The target is a DUF1353 domain-containing protein from Halomonadaceae.

Target sequence: MEYGEFVGEVVTTWLVERESRDRLMRLEADFIYRDPQGREWLAPKGRTVNGASIPSFLWGPVFGSPYLGNFRRASVVHDIAEEDRERSSRDVHRMFFYAMRCDDTEPWLAGVIYAAVRVFGEKWGTPQSVAMPPTQDNIAAFLEMVHSSEFTGKDALDDLDSLLEDFMGRRMER

Starting nanobody, numbered sequentially: DVQLQASGGGSVQAGGSLRLSCVASQNILLFFAMGWYRQVPGSQRERVALIYNDLTIYAGSVEGRFTISRDNAKNSIYLQMNNLKPEDSAVYYCRALKPRFYWGQGTQVTVSS

The predicted pose of the binder on its target:
């Protein structure tokens, strides 16, 4: 209803890739998020997750990692949905916002993570959108935007989307 | 709340160097980012340098001449300014992002020809 519900538990086995520092985890049980529109987002047993869908410049002492915050359940379903691409990138990232809010991720923080995947993440199913390259200048502008008064007060995704479209439009024209 | 104290400004001749310091009242690992901005009268503040985790970002006009750094033990960030030019004269402000903006008091930098 408000932000949907999670079904099942996240049960994982840690995996270590030979040539990577990524923390890979394999799901040992099905895990489901039901969004406010009644759609199910399945993370099936046997799949692996690593949080790679979130831009790496966000991770650090304050944000932590996709597996350490109260948005880690949302990250599981988001990683799978982004790998599968059965739904558009717009739908996948909007689901991510609702799933984070379902687990009580603070509204501003959920907005920042959503904005980052929307702005810098790969696009599919939306042929008119191009990912913003994560140049130093674009990252700095993004960080200033998410701390602005225009951003910090918004909780509705349509309002966030309008601000993000304007931000990307202005940066891509330069 | 968060308090930021900037210092190290002063007068120097063109080609000279200065080092600005900004001390925070909280552990700086709690901020998403910290940085230096500058303003001349009649202009908007402009970003000079930003440090976010291990990423450092510089304005094009200062790249190669200025270096931002931090010392977590002293809750401080620094701006090393080398090969200073008259157009670098401004009030320099430090800024912290958590999750809202916090500005420090400015420190004046004057570069003589």

All structures and binding changes here come from computation, and none has been checked by experiment.

What happens if the binder's Leu55 goes to Gly and Arg100 to Gln? Leu55 rests against target Ile139, while Arg100 grazes target His147. Predicted binding is weaker, so the starting design remains the reference. The mutant cannot be placed reliably, perhaps because glycine removes a hydrophobic contact.

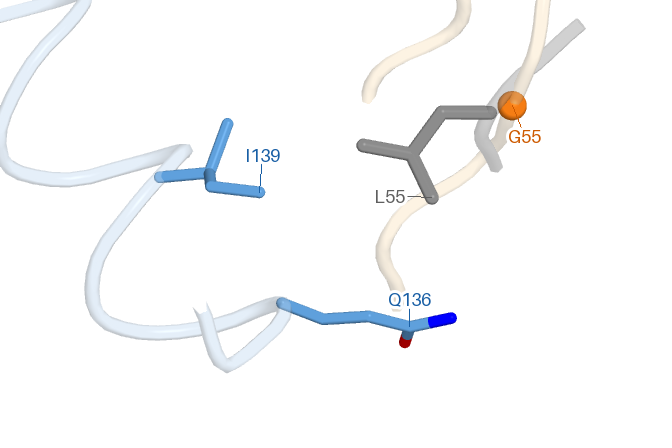
Leu55 to Gly near target Gln136 and Ile139, with the old side chain gray, the new one orange and target residues blue. These views use one predicted model apiece and draw its polar contacts as dashes; a bond that most other predictions lack is treated as absent in the text.

How about Ala33 to Leu, Asn53 to Gly and Pro99 to Gly? Ala33 has no steady partner, Asn53 hydrogen-bonds to the backbone of target Trp59, and Pro99 meets target Trp108 and His147. Predicted affinity rises sharply, making this the reference. In a shifted pose, Leu33 lies against target Leu143, Glu144 and His147, Gly53 brushes target Val62, and Gly99 forms backbone-to-backbone hydrogen bonds with target His147 and Ser149. Leucine may fill a gap while glycine lets the loop settle closer.

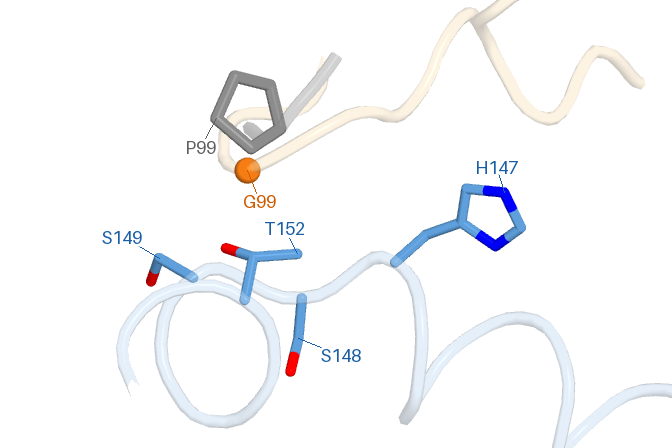
Pro99 to Gly beside target His147, Ser148 and Ser149.

What comes of Leu50 to Val with Asp54 to Phe? Leu50 contacts target Ala140, and Asp54 skims target Pro61 and Val62. Computed binding goes down steeply. Phe54 reaches target Gly60 and Pro61, but Val50 has no steady contact, and binder Leu33, Leu55 and Gly99 each lose a partner. These losses probably outweigh the gains.

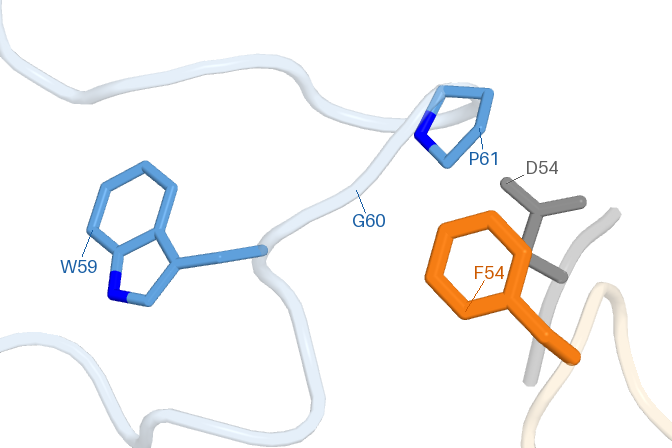
Asp54 to Phe beside target Trp59, Gly60 and Pro61.

Where do Tyr52 to Asn and Leu97 to Pro lead? Tyr52 sits against target Phe63, Trp108 and His147, and Leu97 against target Glu144 and His147. The pair is expected to hurt badly, and no dependable pose emerges. Asparagine likely cannot replace the ring's broad surface, and proline may distort CDR3.

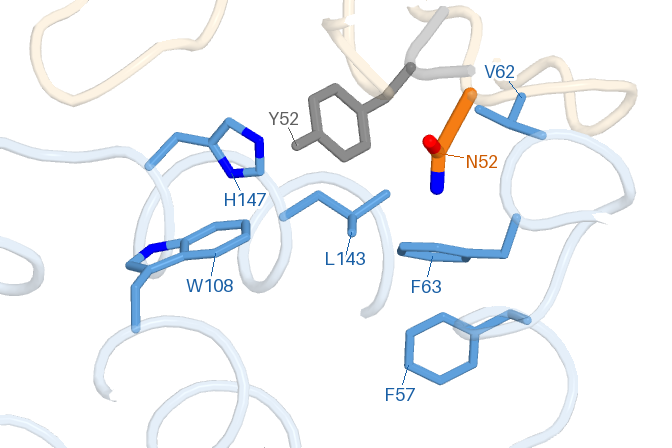
Tyr52 to Asn among target Phe63, Trp108 and His147.

What if that same Tyr52 goes to Trp, and Ile57 to Met? Ile57 touches target Gln136, Ile139 and Ala140. Predicted binding is stronger, and this mutant becomes the reference. Trp52 contacts target Leu58, Pro61, Trp108, Val112, Leu143 and His147, while Met57 keeps target Gln136 and Ala140. The larger ring plausibly fills this mostly hydrophobic hollow better, though methionine may contribute.

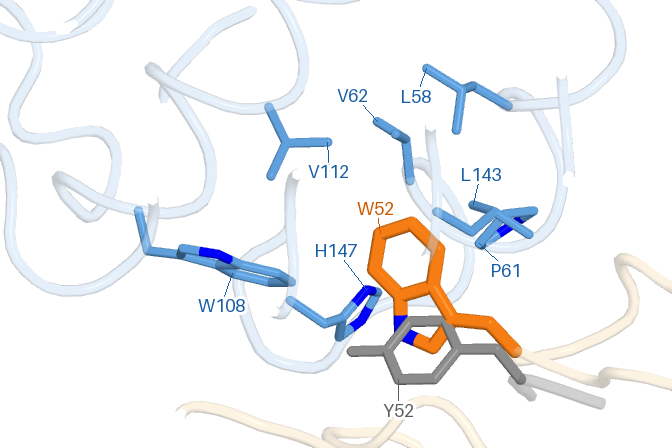
Tyr52 to Trp among target Leu58, Pro61, Trp108, Leu143 and His147.

How do Leu33 to Thr and Leu55 to Lys fare? Leu33 covers target Leu143, Glu144 and His147, and Leu55 now meets target Phe57, Pro61 and Leu143. Predicted affinity falls a long way, leaving no trustworthy pose. Both replacements bring polarity to largely nonpolar contacts, a likely cost.

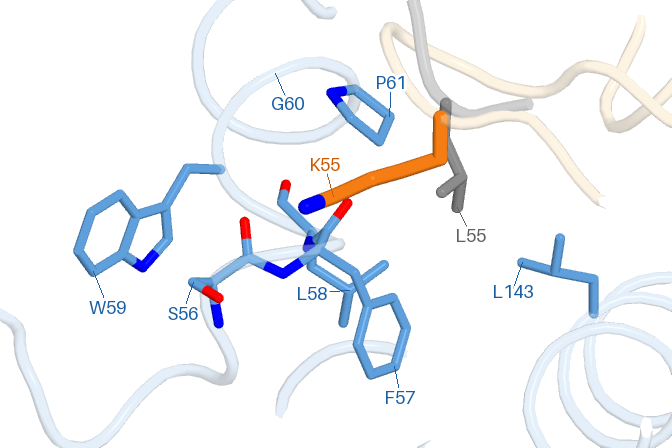
Leu55 to Lys near target Phe57, Pro61 and Leu143.

And Leu55 to His, paired with Lys98 to Ser? Leu55 has the same neighbours, while Lys98 hydrogen-bonds to target Tyr67 and leans on target Trp108. This is predicted to be strongly deleterious. The new contacts are uncertain, but histidine may be too polar for leucine's place, and serine too short for lysine's partners.

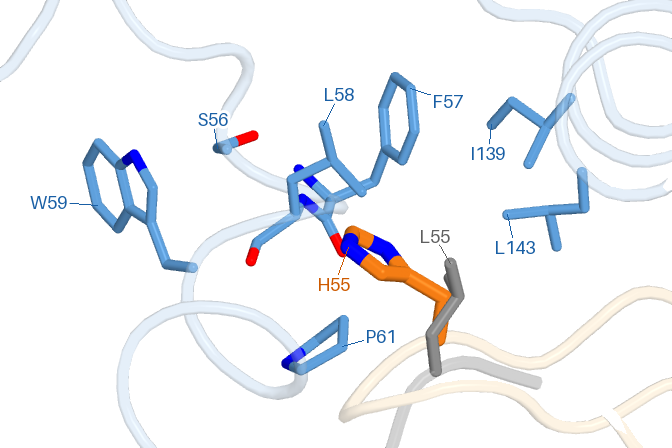
Leu55 to His near target Phe57, Pro61 and Leu143.

What do Arg95 to Asp and Gly99 to Asp bring? Arg95 forms a salt bridge with target Glu144, and Gly99 bonds to the target backbone at His147 and Ser149. Predicted binding is much weaker, with no settled pose. Asp95 would probably repel target Glu144, and a side chain at binder position 99 may disturb the backbone pairing.

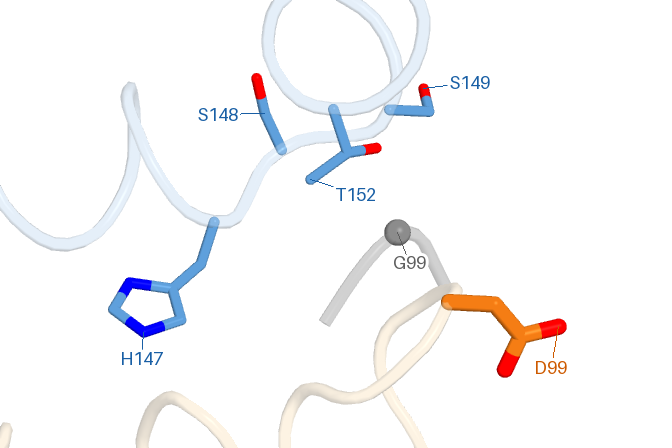
Gly99 to Asp beside target His147, Ser148 and Ser149.

What about Leu33 to His, Trp52 to Gln and Met57 to Leu? Leu33 and Trp52 share target Leu143 and His147, while Met57 touches target Gln136 and Ala140. Computed binding goes far down, and the binder's placement is unresolved. Polar groups at two central hydrophobic contacts seem a likelier cause than the conservative third replacement.

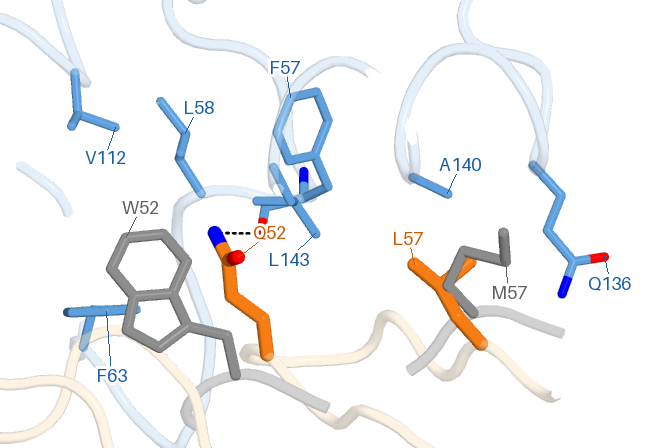
Trp52 to Gln and Met57 to Leu, with target Leu58, Gln136, Ala140 and Leu143.

How does the binder respond to Leu33 to Tyr and Leu97 to Ser? Both leucines press against target Glu144 and His147. The combination is expected to hurt greatly. No reliable pose shows why, though tyrosine may be too bulky and serine too small.

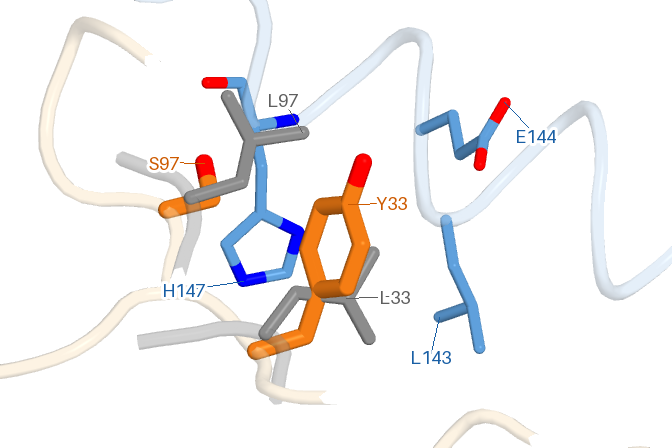
Leu33 to Tyr and Leu97 to Ser beside target Leu143, Glu144 and His147.

What follows from Leu29 to Tyr and Tyr58 to Phe? Leu29 has no lasting contact, and Tyr58 hydrogen-bonds through its backbone to target Gln136. The pair is predicted to be beneficial and joins the reference. Phe58 keeps that bond, which needs no hydroxyl, and Tyr29 only skims the target around Pro61 and Tyr67. Nearby, binder Leu30 gains target Pro61 and His147, and binder Phe31 gains target Glu106, although some contacts fade elsewhere. The benefit may be indirect, through a resettled CDR1.

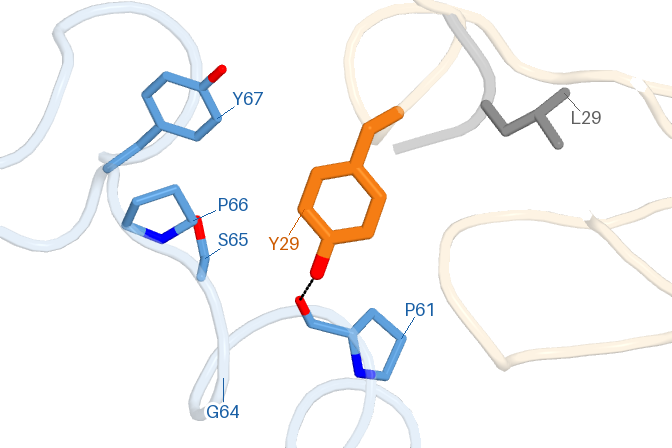
Leu29 to Tyr near target Pro61, Pro66 and Tyr67.

What if Trp52 goes to Arg, Gly53 to Tyr and Phe58 to Thr? Trp52 fills the hollow and hydrogen-bonds to target His147, Gly53 grazes target Pro61, and Phe58 bonds to target Gln136. Predicted affinity falls heavily, and no convincing pose remains. Burying a charge is probably costly, and tyrosine may crowd the turn.

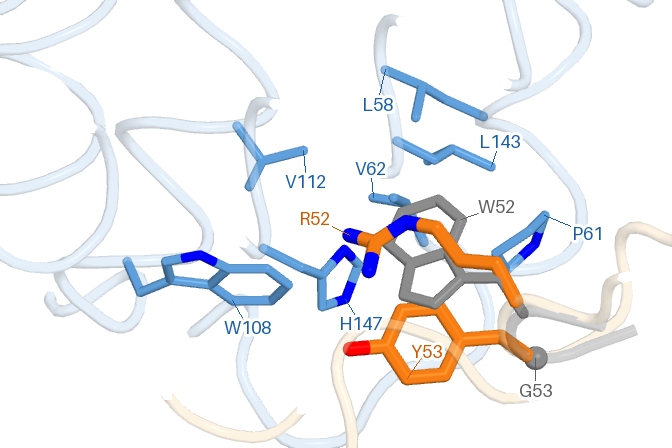
Trp52 to Arg and Gly53 to Tyr among target Pro61, Trp108 and His147.

How do Ile28 to Val, Leu33 to Val and Leu55 to Arg play out? Ile28 has no regular partner, Leu33 holds target Leu143, Glu144 and His147, and Leu55 now lightly meets target Phe57, Pro61, Ile139 and Leu143. Predicted binding is far weaker, with the pose in doubt. Valine may lack the reach of Leu33, and arginine may suit that greasy patch poorly.

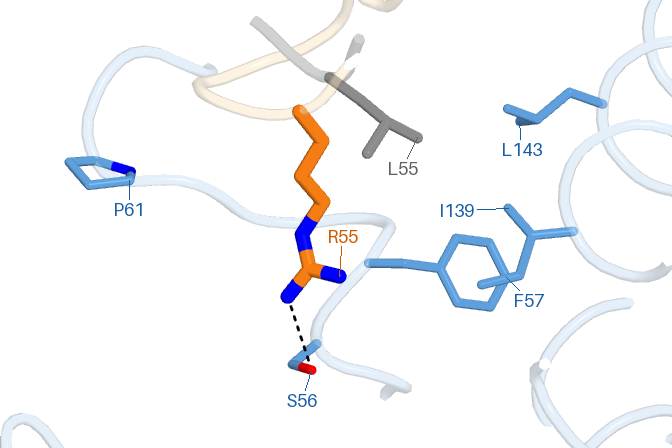
Leu55 to Arg near target Phe57, Pro61, Ile139 and Leu143.

What results from Trp52 to Tyr with Leu97 to Arg? Trp52 spans target Leu58, Pro61, Trp108, Leu143 and His147, while Leu97 adjoins target Glu144 and His147. Computed binding goes down markedly, even though Arg97 makes a salt bridge with target Glu144. Tyr52 reaches only target Phe63, Leu143 and His147, and binder Leu30 and Phe31 lose contacts. The new charge pair apparently cannot offset the lost packing.

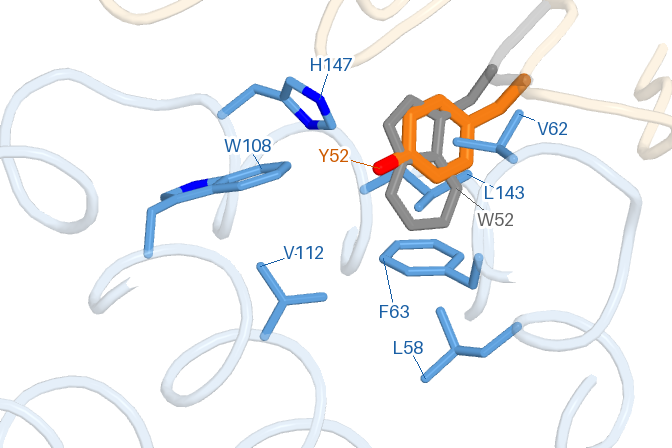
Trp52 to Tyr among target Phe63, Trp108, Leu143 and His147.

And what of Leu30 to Thr with Trp52 to His? Leu30 touches target Pro61 and bonds through its backbone to target His147, while Trp52 occupies the hollow. The mutant is predicted to be highly deleterious. Thr30 merely brushes target Val62. His52 still hydrogen-bonds to target His147 but trades target Leu58, Pro61 and Trp108 for Val62 and Phe63, suggesting that this bond cannot make up for reduced hydrophobic coverage.

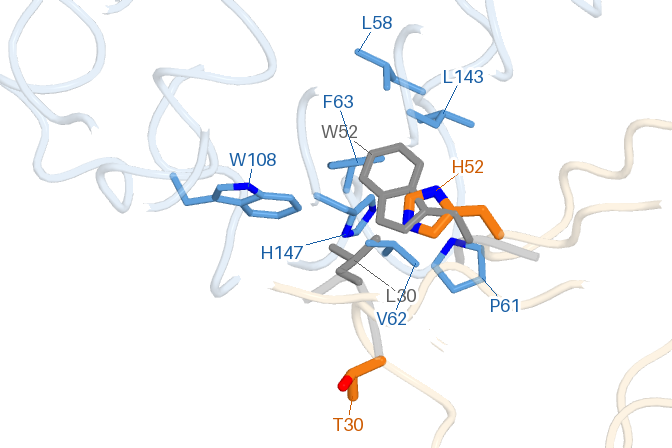
Trp52 to His and Leu30 to Thr, with target Pro61, Val62, Trp108 and His147.

The best design carries Leu29 to Tyr, Ala33 to Leu, Tyr52 to Trp, Asn53 to Gly, Ile57 to Met, Tyr58 to Phe and Pro99 to Gly. Its interface is modelled with confidence, and its predicted binding is far stronger than at the start.

Final sequence: DVQLQASGGGSVQAGGSLRLSCVASQNIYLFFLMGWYRQVPGSQRERVALIWGDLTMFAGSVEGRFTISRDNAKNSIYLQMNNLKPEDSAVYYCRALKGRFYWGQGTQVTVSS

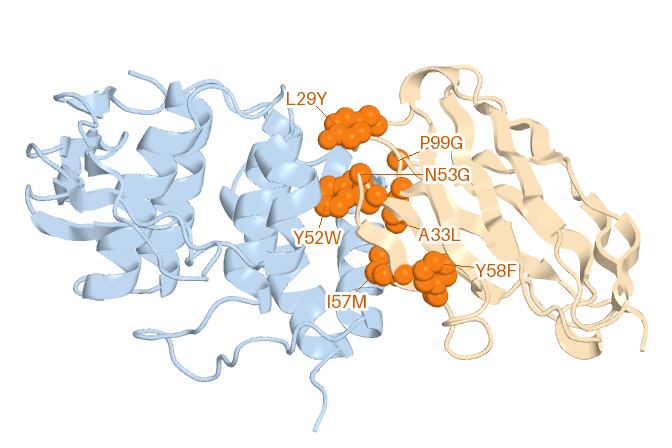
The final complex, with the target pale blue, the binder pale orange and side chains that differ from the start as orange spheres.

Because replacements always come in groups, the preferences of single positions are inferences. The predictions favor a binder that covers the target helix bearing Ala140, Leu143, Glu144 and His147, along with the adjoining hollow lined by Leu58, Pro61 and Trp108. On the binder, that means tryptophan at 52, leucines at 30, 33, 50 and 97, and nonpolar side chains at 55 and 57. Binder Arg47, Arg95 and Tyr37 supply positive charges and a hydrogen bond for target Glu144, while Gly99 pairs with the target backbone.

The predictions disfavor mutants that shrink or charge binder position 52, move 33 away from leucine's size and character, put glycine or a polar residue at 55, replace Leu97, or make 95 and 99 acidic. An added salt bridge or aromatic contact is not expected to help when established packing is lost with it.